# Reading an antibody interface on Spore-associated protein A

The surface this antibody Fv covers on Streptomyces Spore-associated protein A is made mostly of β-strands, with a few adjoining loops. Exposed aromatic rings sit there among acidic and small polar side chains.

Target sequence: MKSTRRTVTTAAALAALALSGTLAATAPASAATPTQYNGACGAGYDVIRATPIRSSQSTVAATTFVTFNSIAGKVCAVTVRTTPGARVFMEVTLDTWPYSSGEAREAGSFTSYAGPVYKDVPDDGQCLTWSGSIDVYYNSENGNCT

Starting Fv: VH: QVQLQESGPGLVKPSETLSLTCTVSGFSITDGKWHWVRQAPGKGLEWLGVIFYTGRTFYNTPFTSRLTISVDTSKNQFSLKLSSVTAADTAVYYCARARHGAFDHWGQGTLVTVSS VL: EIVLTQSPDFQSVTPKEKVTITCRASQSVGNNLHWYQQKPDQSPKLLIKHAFPLESGIPSRFSGSGSGTDFTLTINSLEAEDAATYYCQQSLLYPTTFGQGTKLEIK

Structure prediction before any mutation:
């Protein structure tokens, strides 16, 4: 009689769950570990982009998330620190390009995140542009170009 | 109207310290990140380092033992000191502002010659 | 550190022709690649930030493209005033770095 104890089978189904749980609990540092979105944009906003801000090749200090609410017709951005701590300069920006609709920005000394900031979904032929900072580190991306 | 202006001695003796100041007008020093870039005669651009208004710095690797960048927020200025200079440090020195990683404003540059 | 290699180092070009300058990064920089023009005895001037957005006041004959490791600056109809040295710069990681430059001369 096979003991499924341990079993390989419970470990297989539970191993998928356990591997997921174990990987979530012990995610390796060898690849950059992305920050989780914190929900700061509010109900109805779902993440569409995640842009890491690196302090080194292997270290993500914060992540800028772009979220979209299809009912409101708005996008939102927030920069979320990988590990909350003592207050540090943080920034998030969100705008349209090539024609700016007025840069939405929050910057200051924060423990965990900067933002949220909001813009209307851009007109045809425009992109979203977003950026984030933590300490001296920065990253930006463009997206949703039509 | 935004301007960055380098000032300081144009001639420095070998082994002494090169010292420059960048005066910022039209922006607050809290609006951006503040860089020094140099260019030896006939050569390309070489990044030296950056300072943020908080005093946080990052220096290019060859300069970590000789370079100090500082900021004076009350004067809206930031400065460069490069110690133990040699003829290889002869260059035009630029101060620049970065927003989102791009250098969108540059000073006019000042030539510093290292010579006896 | 991230090395940027431009091509060509030098090009002599006829007015009104199309000019293409390339920049290759030693590793991906995403869109964190910027282009500068430097005329003799002048400071560098930002032309293009984040791969393709044109800086305010820059003529529409300039355009940028690319992402990751391969980037292109294009001048669609060269003017005599475009004789200059052009640099690419990456801002993804410190130390921020420049390409070696591409000098354009007018025939």
């Amino acid at each position: 009689m096979k003991s499924t104890r341990r079993t390989v089978t419970t470990a297989a189904a539970l191993a998928a769950l356990a591997l997921s749980g174990t990987l979530a609990a012990t995610a390796p540092a060898s690849a950059a570990t992305p920050t989780q979105y914190n929900g700061a944009c509010g109900a109805g906003y779902d993440v569409i982009r995640a842009t890491p801000i690196r302090s080194s090749q292997s270290t993500v200090a914060a992540t800028t998330f772009v979220t979209f609410n299809s009912i409101a017709g708005k996008v939102c951005a927030v920069t979320v620190r990988t590990t909350p701590g003592a207050r540090v300069f943080m920034e998030v920006t969100l705008d349209t390009w090539p024609y700016s609709s007025g840069e939405a920005r929050e910057a200051g000394s924060f423990t965990s995140y900067a933002g949220p900031v909001y813009k209307d979904v851009p007109d045809d032929g425009q992109c979203l542009t977003w950026s984030g900072s933590i300490d001296v580190y920065y990253n930006s991306e463009n997206g949703n170009c039509t | 109207q935004v301007q960055l202006q380098e000032s300081g001695p144009g001639l420095v003796k070998p082994s002494e310290t090169l010292s420059l100041t960048c005066t910022v007008s039209g922006f607050s020093i809290t609006d951006g990140k503040w860089h020094w870039v140099r260019q030896a005669p006939g050569k390309g651009l070489e990044w030296l380092g950056v300072i943020f208004y908080t005093g946080r710095t990052f220096y290019n690797t060859p300069f970590t033992s000789r370079l100090t960048i500082s900021v004076d927020t009350s004067k809206n200025q930031f400065s460069l000191k490069l110690s133990s200079v040699t003829a290889a440090d002869t260059a035009v020195y630029y101060c620049a502002r970065a927003r989102h990683g791009a250098f969108d404003h540059w000073g006019q540059g000042t030539l510093v010659t290292v010579s006896s | 550190e991230i090395v940027l290699t431009q091509s060509p180092d030098f090009q002599s070009v006829t007015p009104k022709e199309k000019v293409t300058i390339t920049c290759r990064a030693s590793q991906s920089v995403g869109n964190n690649l910027h282009w500068y023009q430097q005329k003799p005895d002048q400071s560098p001037k930002l032309l293009i930030k984040h791969a393709f957005p044109l800086e305010s006041g820059i003529p529409s004959r300039f355009s940028g493209s690319g992402s990751g490791t391969d980037f292109t600056l294009t001048i669609n109809s060269l003017e005599a005033e475009d004789a200059a040295t052009y640099y690419c710069q990456q801002s993804l990681l410190y130390p921020t770095t420049f390409g070696q430059g591409t000098k354009l001369e007018i025939k």

All structures and binding outcomes here are computed, and none comes from an experiment. H: and L: mark the binder's heavy and light chains, and residues without a prefix belong to the target. Numbering is sequential along each chain and follows no antibody scheme. Each step is built on, and compared with, the best design so far, called the baseline.

## CDR-H2 and the light-chain contacts

Step 1 tests H:R56Y, and the predicted effect on binding is strongly unfavorable. In the baseline, this CDR-H2 arginine lies against D135 and V136, forms a salt bridge with D135 and hydrogen bonds to Y137. The tyrosine variant cannot be placed reliably on the target. A rigid, neutral ring probably cannot replace the arginine's reach and charge, so H:R56 stays.

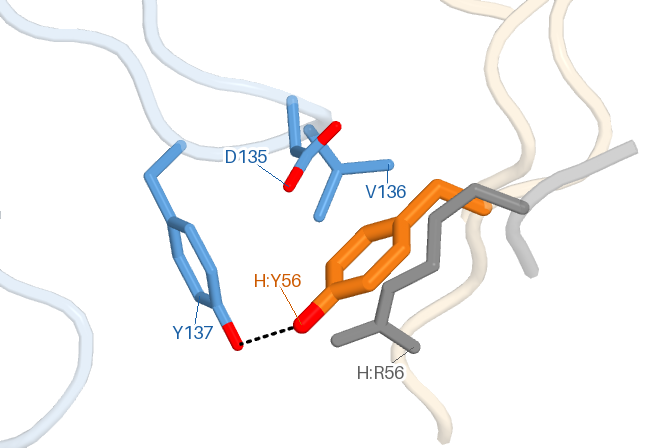
H:R56Y is shown with the old side chain in gray, the new one in orange, and target residues D135, V136 and Y137 in blue. The close-ups each come from a single predicted structure, whose polar contacts are dashed; the text follows the consensus of the predictions, so the two can differ.

In step 2, once H:R56K/L:L93F is in the sequence, affinity is expected to be much lower. Lysine keeps the positive charge but lacks arginine's flat array of hydrogen-bond donors, while phenylalanine enlarges a CDR-L3 residue that rests on Q57. No dependable bound structure emerges, and either substitution could be responsible.

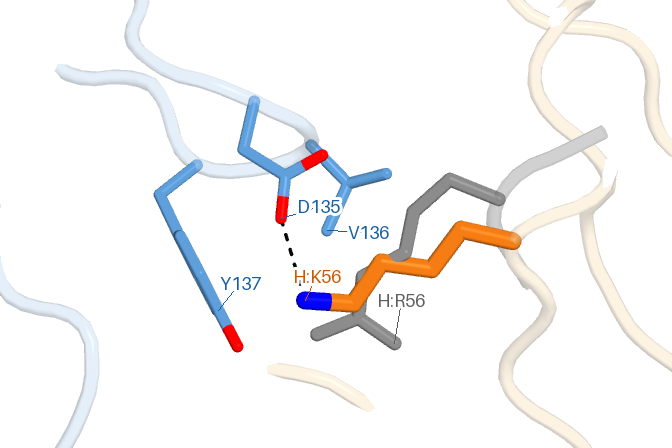
H:R56K is shown beside target D135, V136 and Y137.

With L:P53L/L:L92K in step 3, the binder likely ranks far below the baseline. L:P53 in CDR-L2 originally touches W97, and L:L92 in CDR-L3 touches N139. The variant's position is too uncertain to read new contacts. Losing proline's backbone restraint or putting a charge at a packing site could each be costly.

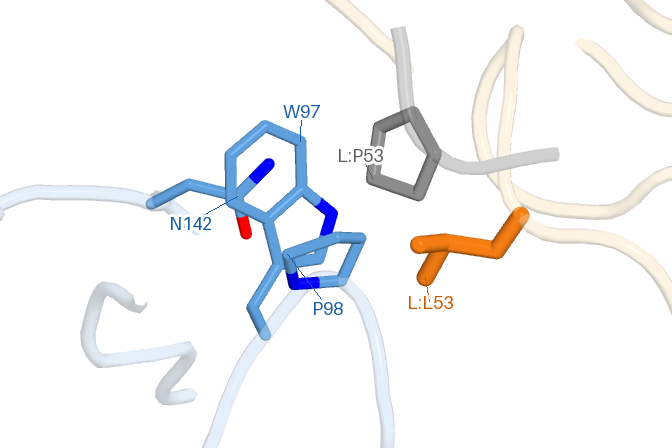
L:P53L is shown with target W97, P98 and N142.

Step 4 evaluates H:F58E, and the computed call is strongly favorable. The CDR-H2 phenylalanine has no consistent partner, whereas glutamate lies against Y137 and hydrogen bonds to it. A carboxylate is a good acceptor for a tyrosine hydroxyl, which plausibly explains the gain. Elsewhere, H:H100 gains a hydrogen bond to E91 and L:H50 meets Y138, while L:P53 eases away from W97. This variant becomes the baseline.

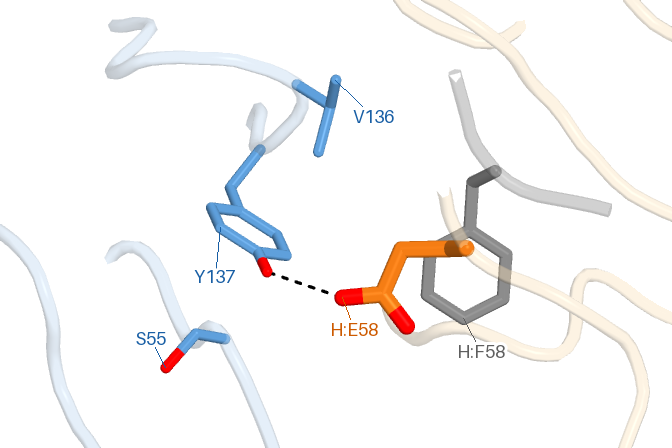
H:F58E is shown with target S55, V136 and Y137.

## Along V136 to N142 and out to Q57

Step 5 introduces H:K33D/L:N32L, and predicted affinity falls sharply. The CDR-H1 lysine reaches V136, but the shorter aspartate finds no lasting contact. In CDR-L1, leucine still touches N139 but gives up the asparagine's hydrogen bonds to N139 and the S140 backbone.

H:R56 and H:E58 also lose their hydrogen bonds to Y137. These losses seem to outweigh the salt bridges H:R99 gains with E91 and E103, although the cost cannot be assigned to one substitution.

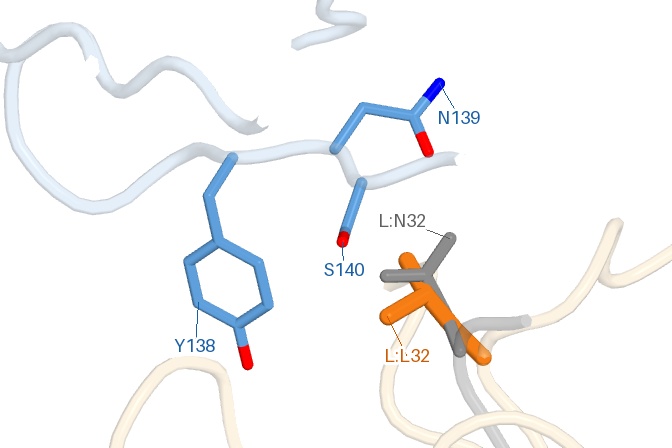
L:N32L is shown next to target Y138, N139 and S140.

With H:F52Y/L:N31T/L:L92F/L:L93G in step 6, the design likely ranks well below the baseline. The original residues cover a lot of ground: H:F52 rests on F89, L:N31 hydrogen bonds to S140 and N142, L:L92 meets N139, and L:L93 lies against R54, S56 and Q57. Without a trustworthy pose for the variant, the contacts cannot say which change matters.

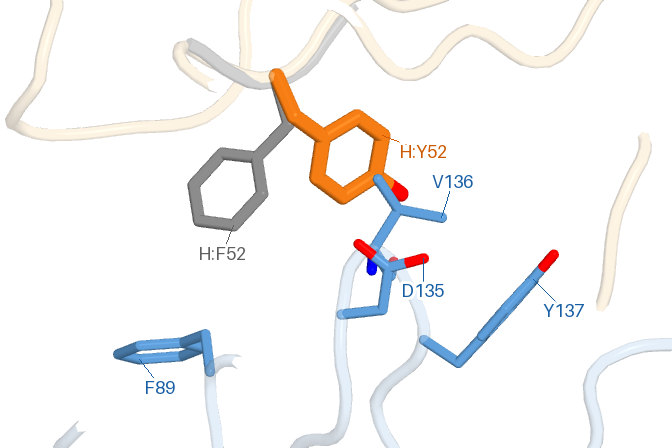
H:F52Y, with the variant overlaid on the earlier design's pose, is shown among target F89, D135, V136 and Y137.

Step 7 tests L:Q27P alone, and the prediction is unfavorable. The CDR-L1 glutamine hydrogen bonds to Q57, while proline makes no stable contact. L:N32 picks up a hydrogen bond to S140, apparently too little to offset the lost amide or the constraint proline puts on the loop. The baseline still carries only H:F58E.

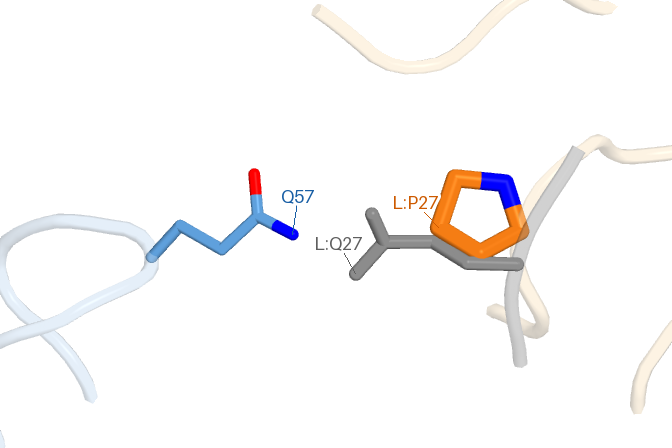
L:Q27P is shown opposite target Q57.

## Around the aromatics F89, W97 and Y138

Once H:G101A/L:P53R is added in step 8, affinity is expected to be higher. Glycine in CDR-H3 has no regular contact, and alanine's methyl group reaches Y138. On the light chain, a glancing contact with W97 gives way to an equally faint one with T129.

L:F52 also gains N142, while H:K33 loosens from V136 and H:R99 comes near the similarly charged R105. The added packing on Y138 is an appealing explanation, but neither substitution is tested alone. Both are carried forward.

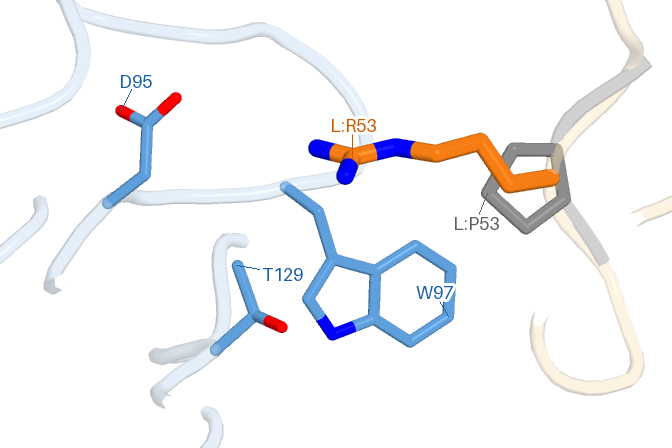
L:P53R is shown with target D95, W97 and T129.

Step 9 combines H:F52L/H:E58I/L:L92S/L:L93V, which likely ranks below the baseline. H:L52 keeps F89 and adds D135 and V136. H:I58 trades the glutamate's hydrogen bond to Y137 for contact with V136. The smaller CDR-L3 residues let go of the target, where L:L92 had grazed Y138 and N139 and L:L93 had covered S56 and Q57.

The whole pose shifts, gaining a salt bridge from H:D31 to R105 but losing hydrogen bonds to E91, Q57 and S140. The cost may therefore be spread across the interface, and the set is not kept.

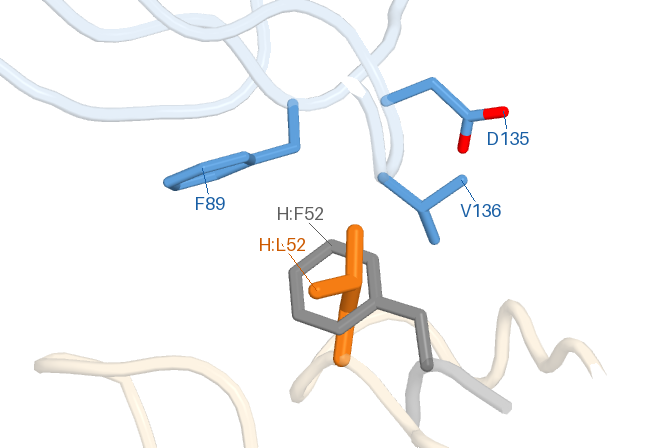
H:F52L is shown against target F89, D135 and V136.

Step 10 evaluates H:K33M/H:F52L/L:N31D/L:F52I, and the modelled effect on binding is favorable. Methionine settles onto V136, which lysine only brushed, consistent with a nonpolar chain suiting a valine neighbor. H:L52 holds F89 and adds D135. L:D31 exchanges the asparagine's hydrogen bonds to S140 and N142 for one to the N142 backbone, and L:I52 keeps W97 and N142 while adding C145.

Beyond the substituted sites, H:Y53 reaches F89, and H:R99 forms salt bridges with E91 and E103 as H:H100 releases E91. The credit belongs to the group, and all four substitutions enter the baseline.

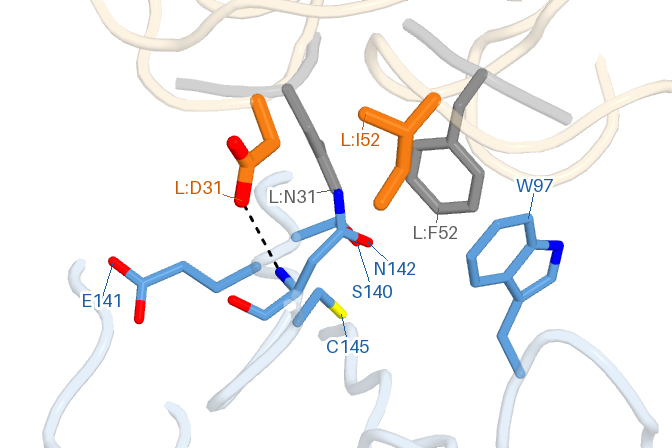
L:N31D and L:F52I are shown with target W97, S140, E141, N142 and C145.

## CDR-H3 at the acidic patch, and the loops around it

With H:H100F in place in step 11, predicted affinity is lower. Histidine sits against T93 and Y138 and hydrogen bonds to E103, S131 and Y138. Phenylalanine spreads over E91, T93, S131, G132 and Y138 without those bonds, and L:Q27 loses its hydrogen bond to Q57. A larger, nonpolar ring seems a poor match for this polar site, even though it touches more of it.

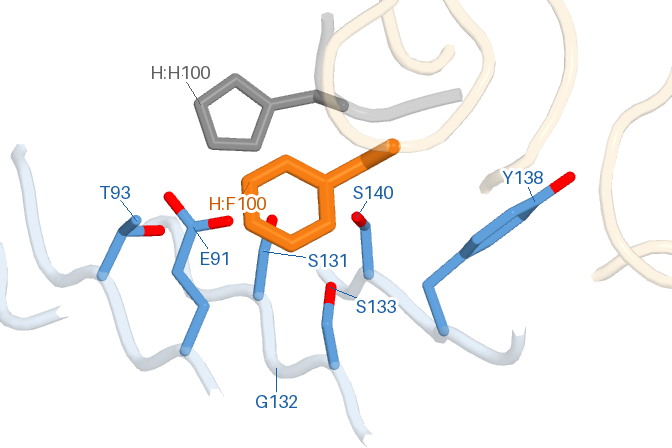
H:H100F is shown among target E91, T93, S131, G132, S133, Y138 and S140.

In step 12, H:L52W/L:N32H likely puts the binder far below the baseline. H:L52 fits against F89 and D135, and L:N32 hydrogen bonds to N139. Both replacements are bulkier, so crowding is a reasonable guess, but there is no reliable bound arrangement to check it against.

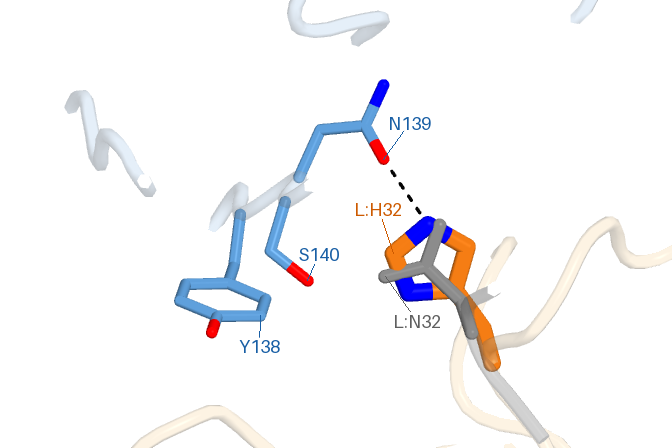
L:N32H is shown beside target Y138, N139 and S140.

Step 13 tests H:R99L/L:I52A, and the computed call is unfavorable. Arginine pairs with E91 and E103 despite lying against the positive R105, whereas leucine has no steady partner. Alanine only skims W97, where isoleucine covered W97, N142 and C145. H:H100 also loses its contacts with T93, E103 and S131. Lost charge pairing and lost packing may both contribute.

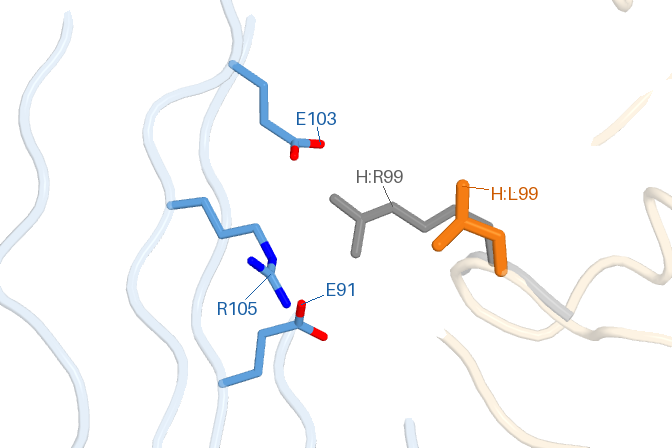
H:R99L is shown with target E91, E103 and R105.

Once L:R53Y is introduced in step 14, affinity is expected to be much lower. In the current baseline, this arginine lies along W97 and T129 and hydrogen bonds to N142. Tyrosine touches W97 and N142 but loses both T129 and the hydrogen bond. The effect reaches CDR-H3, where H:R99 parts from E91 and H:H100 from T93. This suggests that L:R53 helps seat the Fv as a whole.

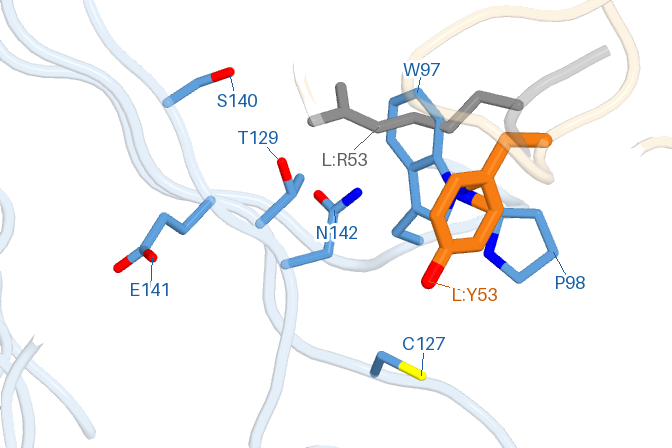
L:R53Y is shown with nearby target residues, including W97, T129 and N142.

With H:H100D in step 15, the binder likely ranks alongside the baseline, which stays unchanged. Aspartate remains against Y138 and hydrogen bonds to it through backbone. It lacks the histidine's bonds to E103 and S131 and places a negative charge near E103, so the contacts do not readily explain the tie. Taken with H:H100F, it hints that modest size and polarity matter more here than those particular bonds.

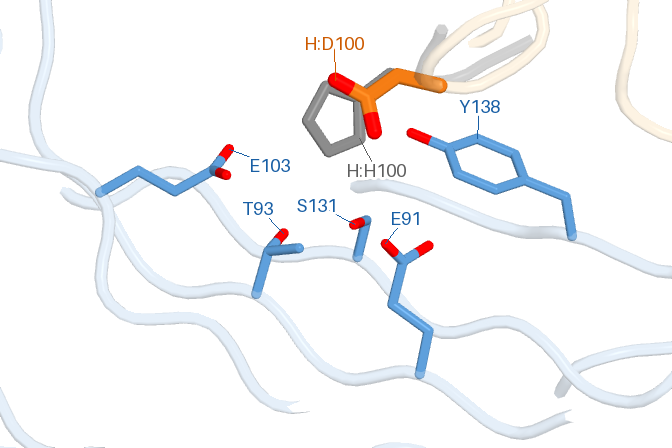
H:H100D is shown with target E91, T93, E103, S131 and Y138.

## The interface as a whole

The best design is the one from step 10, predicted to bind far better than the start. It carries H:K33M/H:F52L/H:F58E/H:G101A and L:N31D/L:F52I/L:P53R.

Final Fv: VH: QVQLQESGPGLVKPSETLSLTCTVSGFSITDGMWHWVRQAPGKGLEWLGVILYTGRTEYNTPFTSRLTISVDTSKNQFSLKLSSVTAADTAVYYCARARHAAFDHWGQGTLVTVSS VL: EIVLTQSPDFQSVTPKEKVTITCRASQSVGDNLHWYQQKPDQSPKLLIKHAIRLESGIPSRFSGSGSGTDFTLTINSLEAEDAATYYCQQSLLYPTTFGQGTKLEIK

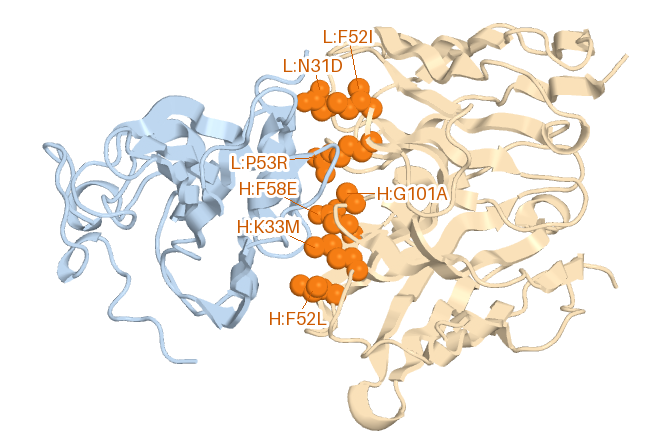
The final complex is shown with the target in pale blue, the binder in pale orange, and side chains that differ from the start as orange spheres.

The predictions favor a binder that follows the stretch from D135 to N142 with well-placed polar groups. Single substitutions give the clearest support for arginine at H:56 against D135 and Y137, glutamate at H:58 against Y137, and arginine at L:53 by W97, T129 and N142. They also support glutamine at L:27 for Q57, and a polar residue, histidine or aspartate, at H:100 beside Y138.

Evidence from combined substitutions is less direct. It favors arginine at H:99 for E91 and E103, aspartate at L:31 for N142, and asparagine at L:32 for N139. For packing, it points to aliphatic side chains: H:M33 on V136, H:L52 on F89, H:A101 on Y138, L:I52 on W97, and L:L93 by S56 and Q57.

The predictions disfavor tyrosine in place of the arginines at H:56 and L:53, phenylalanine at H:100, and proline at L:27. Combinations that enlarge H:52, replace L:N32 or alter the CDR-L3 leucines also fare poorly. On this surface, extra nonpolar contact is generally not expected to repay the loss of a well-placed polar side chain.